# Substitutions in a minibinder against Marinospirillum ferredoxin

The target was a ferredoxin from Marinospirillum, or possibly one domain of it. Ferredoxins are small iron-sulfur proteins that carry electrons.

Target sequence: MALLWVGATKLSAAATQPLLDSLQAGGLAWRESCRNGVCGVCACQLIRGQIDYRGRQPHALDAKERKQGKILPCIAYPASEQLEISSPAHPLNSLPLSSL

The site was mostly loop, including one target stretch from R31 to V41 and another from H59 to D62, with helical E65 nearby. The binder was a helical protein of 78 residues.

Starting binder: SREELEAYRNPRIRRTHRMALNNIIAQIRAMRSPREVRRFVRETVDKLIERARKSRKNRMLARMMIRRLRRVKRRKLQ

All structures and binding effects described here were computed, not measured. Each trial made one or two substitutions in the incumbent, the best design up to that point, and was compared with it.

## Trial 1: A20->R/L48->F

Binder A20, on helix 2, lay against target V38, and binder L48, on helix 3, against target C39. Enlarging both ranked far worse, and no reliable pose emerged. Crowding against the target loop was a plausible cause, though either substitution could have been responsible.

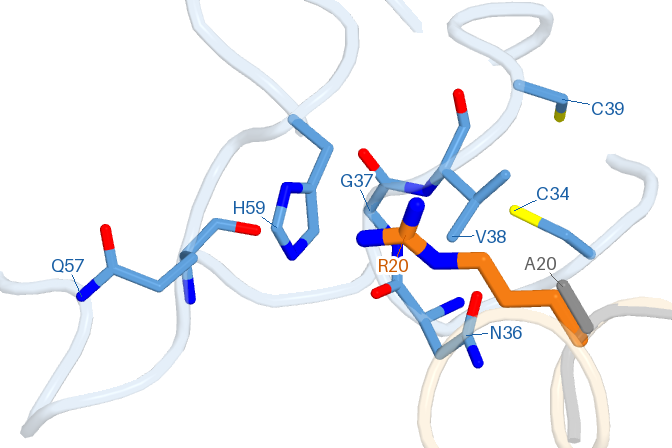
A20->R overlaid on the earlier pose near target C34, V38 and C39, with the old side chain gray, the new one orange and target residues blue. Each close-up shows one of several predicted models, with close polar atoms joined by dashes; the text counts only contacts that most of the models share.

## Trial 2: F40->Y/K54->L

On binder helix 3, F40 touched target S33, while K54 formed a salt bridge with target E65 and a hydrogen bond to the target backbone at A60. Predicted affinity fell sharply, and the binder could not be placed with confidence. Leucine can make neither polar interaction, but tyrosine's added hydroxyl may also have interfered.

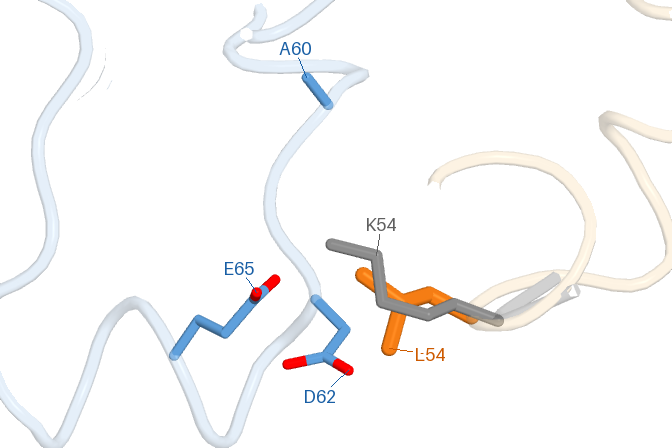
K54->L overlaid on the earlier pose beside target A60, D62 and E65.

## Trial 3: M19->E

Binder M19, on helix 2, only grazed target N36. The variant ranked better and became the incumbent. Glutamate made equally little contact, so the interface did not explain the gain.

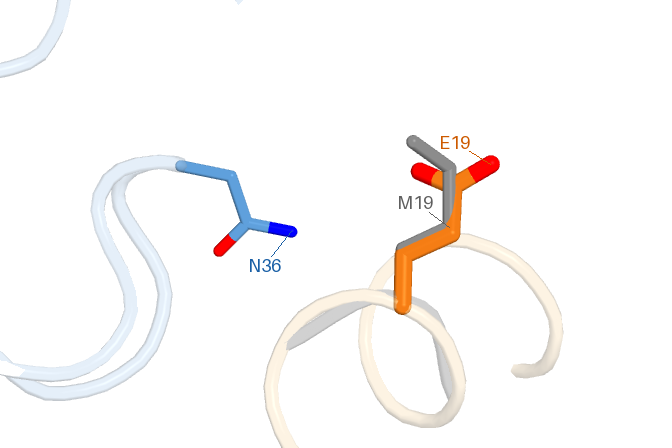
M19->E beside target N36.

## Trial 4: E43->W/R51->D

On binder helix 3, E43 formed a salt bridge with target R31. Binder R51 hydrogen-bonded to the target backbone at V38 and rested on H59 and A60. The pair was expected to hurt badly, and its pose was uncertain. Tryptophan cannot pair charges with arginine, and aspartate lacks arginine's reach and donor groups, so either loss could have mattered.

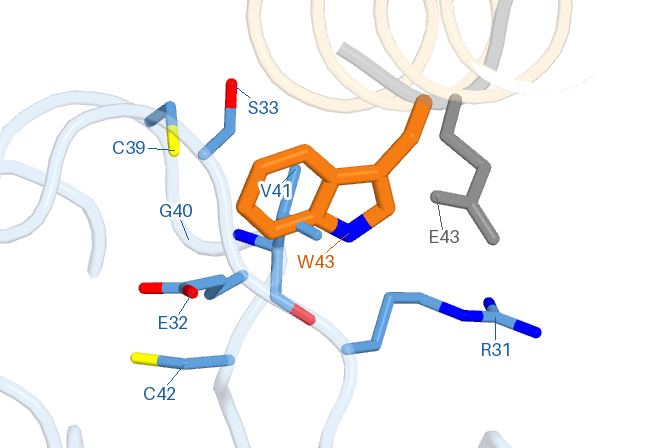
E43->W overlaid on the earlier pose near target R31, S33 and V41.

## Trial 5: I24->A/L48->I

Binder I24, on helix 2, covered target S33 and C34, and binder L48 touched target C39. This variant scored far below the incumbent, with no dependable pose. Alanine probably gave up nonpolar packing, while isoleucine, which branches closer to the backbone than leucine, may have fitted poorly.

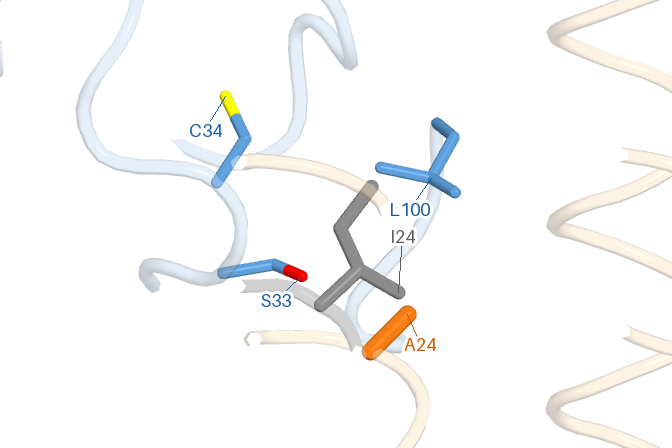
I24->A near target S33 and C34.

## Trial 6: A20->I/L48->M

Binder A20 and L48 met target V38 and C39, respectively. Predicted affinity dropped steeply, and the placement was again unreliable. Both replacements were nonpolar, which suggested that shape mattered at one or both positions.

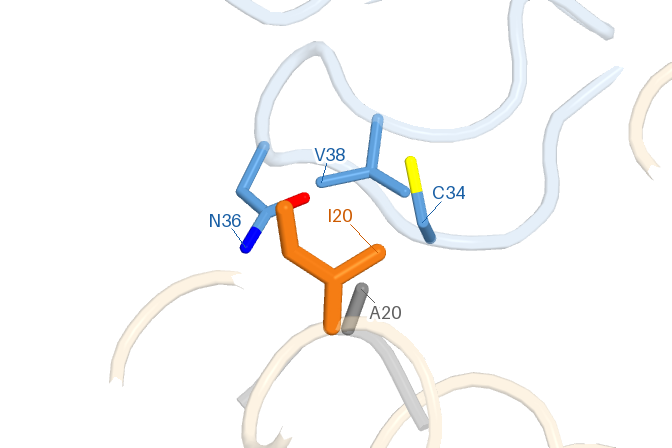
A20->I overlaid on the earlier pose among target C34, N36 and V38.

## Trial 7: Q27->R/K47->F

Binder Q27, on helix 2, hydrogen-bonded to the target backbone at S33, and binder K47, on helix 3, lay across target G40 and V41. The pair scored above the incumbent and was carried forward. R27 formed a salt bridge with target E32, while F47 kept the lysine's contacts and added target R31 and P91. Either the charge pair or the ring's broader packing could have supplied the gain.

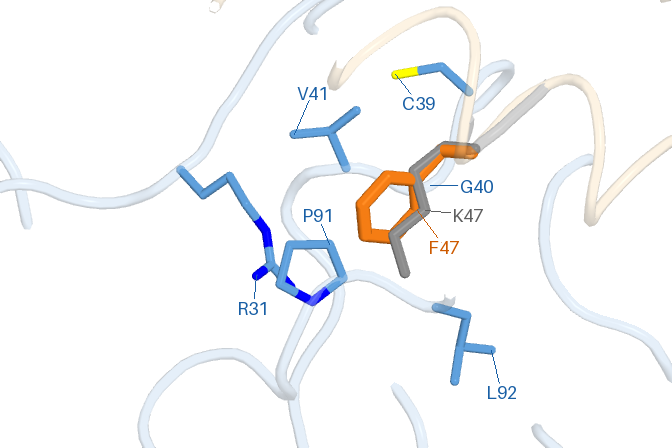
K47->F near target R31, G40, V41 and P91, with the old binder overlaid on the new pose.

## Trial 8: F47->L/I49->V

Binder F47 spanned target R31, G40, V41 and P91, whereas binder I49 had no consistent target contact. The variant ranked far worse. L47 reached only target V41 and H90, V49 stayed out of contact, and binder R51 and K54 lost some interactions. Losing the flat ring seemed the likelier cause, although an effect of valine on the helix could not be excluded.

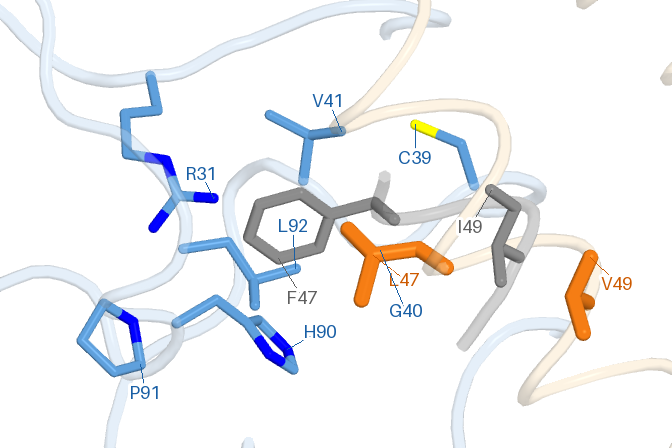
F47->L/I49->V with target R31, G40, V41, H90 and P91.

## Trial 9: T16->D/I49->E

Binder T16, on helix 2, made a backbone hydrogen bond to target N36, and binder I49 made no lasting contact. Predicted affinity was about level, so the incumbent stayed. D16 kept that bond and added one to target H59, while E49 remained off the interface. Binder K54 lost its bond to target A60 and sat near positively charged target K70, perhaps offsetting any gain.

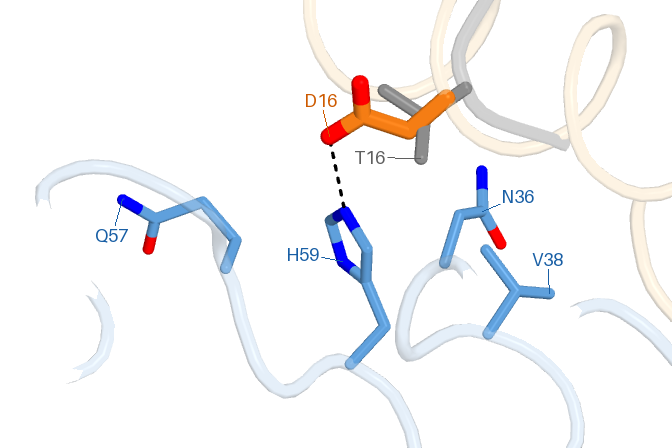
T16->D near target N36 and H59.

## Trial 10: N58->Y/A62->Y

Neither binder N58, in a loop, nor binder A62, on helix 4, touched the target consistently. The two tyrosines raised predicted affinity, making this the incumbent. Y58 rested on target H59, while Y62 met target V38 and hydrogen-bonded to the backbone of V38 and H59.

The pose also shifted. Binder H17 now hydrogen-bonded to target H59, binder A20 reached target C34, and binder F47 left target P91. The larger interface probably helped, but neither tyrosine was tested alone.

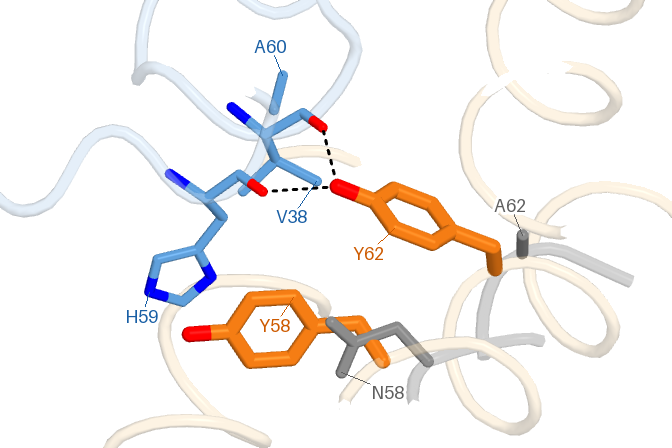
N58->Y/A62->Y around target V38, H59 and A60.

## Trial 11: R27->F/R70->Q

Binder R27 paired with target E32 and hydrogen-bonded to the target backbone at S33. Binder R70, on helix 4, had no regular partner on the target. The variant scored far below the incumbent and gave no trustworthy pose. Phenylalanine can form neither of R27's bonds, making it the more obvious suspect, though the pairing left this open.

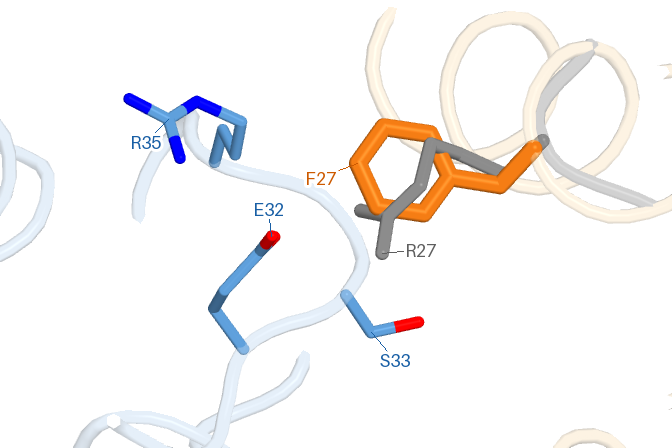
R27->F overlaid on the earlier pose near target E32, S33 and R35.

## Trial 12: H17->F/F47->H

Binder H17, on helix 2, touched target V38 and hydrogen-bonded to target H59, while binder F47 covered target R31, G40 and V41. The variant ranked about the same and was not kept. F17 packed against both V38 and H59, and H47 retained G40 and V41. A ring of either kind appeared adequate at each position.

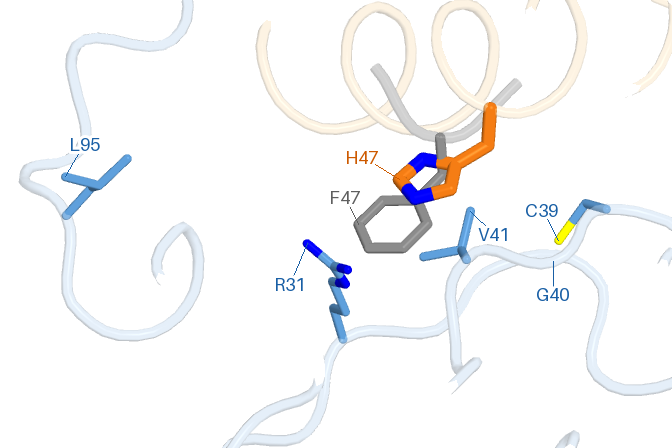
F47->H near target R31, G40 and V41.

## Trial 13: R27->N

Binder R27 engaged both the charge of target E32 and the backbone of target S33. Predicted affinity hardly moved, and R27 stayed. Asparagine kept only the backbone bond, suggesting that the salt bridge added little and that a hydrogen-bond donor, which phenylalanine lacks, mattered more.

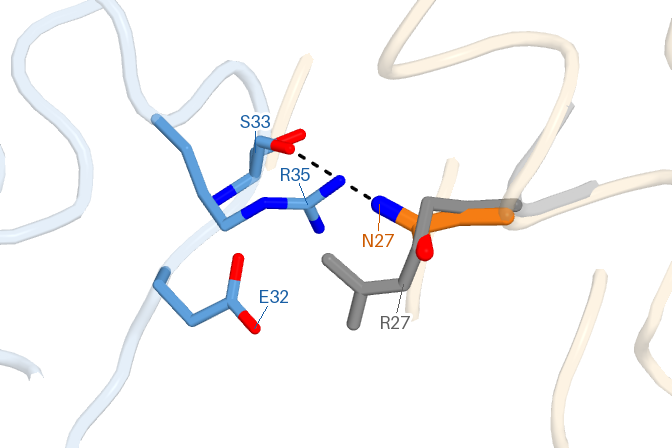
R27->N near target E32 and S33.

## Trial 14: L48->F

Binder L48 sat against target C39. Phenylalanine alone ranked worse. It still touched C39, but binder A20 lost contact with target C34, as though the ring had nudged the binder away from the loop.

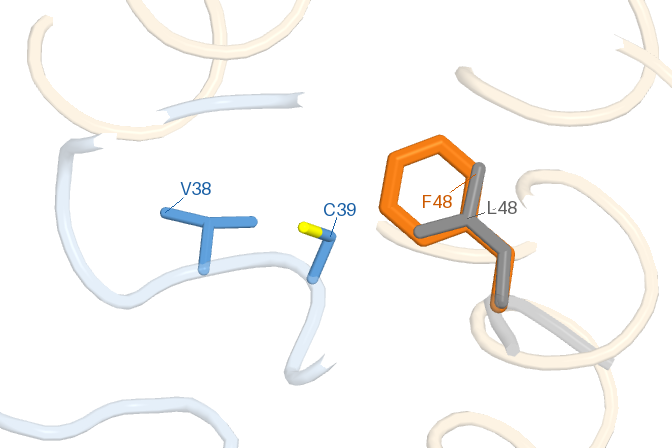
L48->F beside target V38 and C39.

## Trial 15: L48->Y

The same binder leucine, resting on target C39, became tyrosine. This was expected to hurt severely, and no convincing pose was found. The hydroxyl probably added bulk and polarity to a space that already suited phenylalanine poorly.

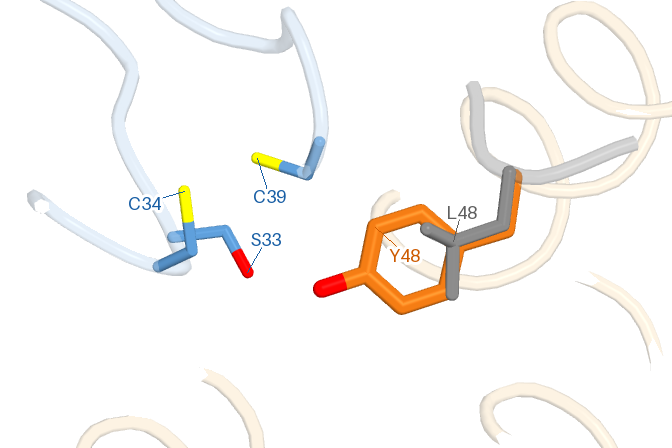
L48->Y near target S33, C34 and C39.

## Trial 16: A26->R/F47->H

Binder A26, on helix 2, had no stable target contact, and binder F47 lay over target R31, G40 and V41. The pair scored level with the incumbent and was set aside. R26 found no partner, H47 held G40 and V41, and binder E43 regained its salt bridge with target R31. Histidine again seemed a workable ring here.

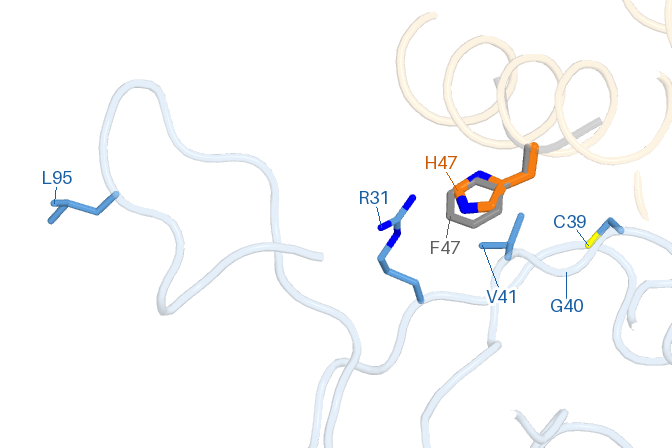
F47->H with target R31, C39, G40 and V41.

## Trial 17: T44->V

Binder T44, on helix 3, touched and hydrogen-bonded to target S33. Predicted affinity was essentially unchanged, and threonine was retained. Valine, similar in shape but lacking the hydroxyl, only brushed target S33 and V41. The hydrogen bond was apparently dispensable, or was offset by the returning salt bridge between binder E43 and target R31.

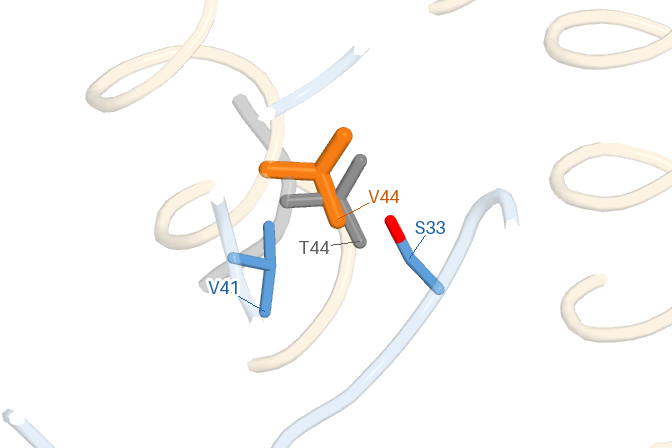
T44->V near target S33 and V41.

## Trial 18: A20->E/E50->Y

Binder A20 nestled against target C34 and V38, while binder E50, on helix 3, lacked a consistent contact. The variant ranked far worse, and its placement was uncertain. Glutamate probably forced bulk and charge into a tight space, although tyrosine's part was unknown.

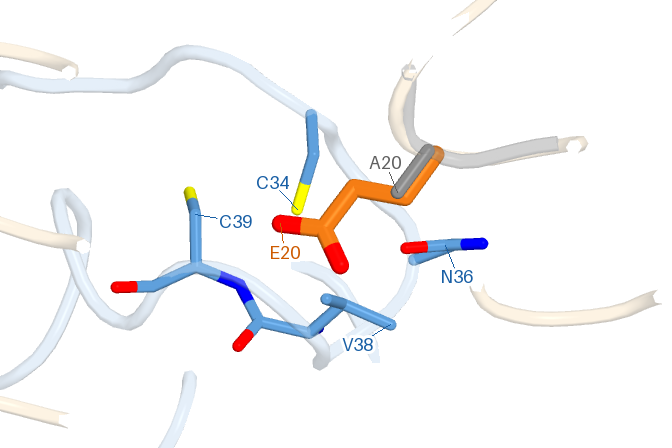
A20->E overlaid on the earlier pose among target C34, V38 and C39.

## Trial 19: A20->L/K54->R

Binder A20 touched target C34 and V38, and binder K54 paired with target E65 close to target K70. Predicted affinity fell steeply, with no reliable pose. Since arginine preserved the charge, leucine's size was the likelier problem. Every larger residue at binder position 20 had accompanied a large drop, though always alongside a second substitution.

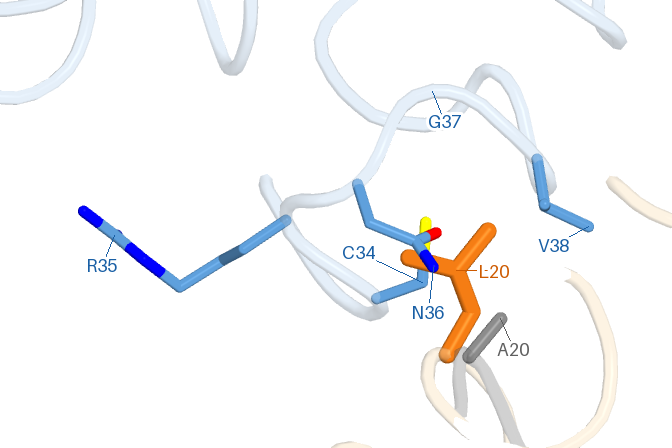
A20->L overlaid on the earlier pose near target C34, N36 and V38.

## The final design

The best design came from trial 10 and carried M19->E/Q27->R/K47->F/N58->Y/A62->Y. It ranked far better than the starting binder, and its interface was predicted with confidence.

Final binder: SREELEAYRNPRIRRTHREALNNIIARIRAMRSPREVRRFVRETVDFLIERARKSRKYRMLYRMMIRRLRRVKRRKLQ

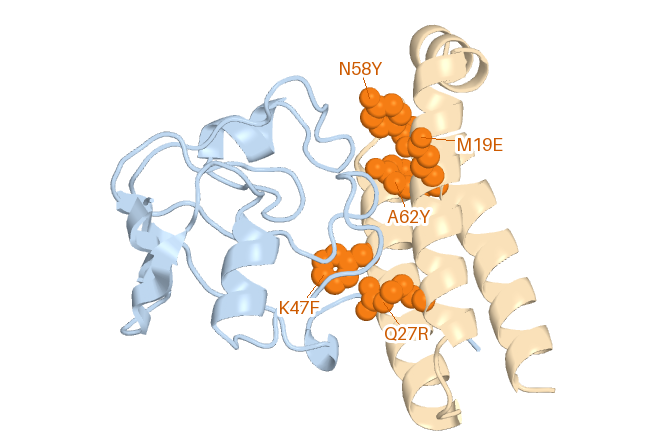
The final complex, with the target pale blue, the binder pale orange and side chains that differ from the start as orange spheres.

## What this target wants from a binder

The predictions favored a close fit around the target loop from S33 to C39, with a small alanine at binder position 20 and leucine at 48. Aromatic residues at 48 lowered predicted affinity even alone. Enlarging 20 or trimming binder I24 also looked risky, though that evidence came from paired substitutions.

Around this center, the predictions favored a flat ring, phenylalanine or histidine, at binder position 47 over target G40 and V41. They also favored the tyrosine pair at binder 58 and 62 against target V38 and H59, and a hydrogen-bond donor at binder 27 for the target backbone at S33. Glutamate was preferred to methionine at binder 19, for unclear reasons.

Binder positions 16, 17 and 44 tolerated the alternatives tried. Binder F40, E43, R51 and K54 were changed only in pairs that ranked far worse, so the predictions favored keeping them, including the positive charges facing target E65, without establishing what each contributed.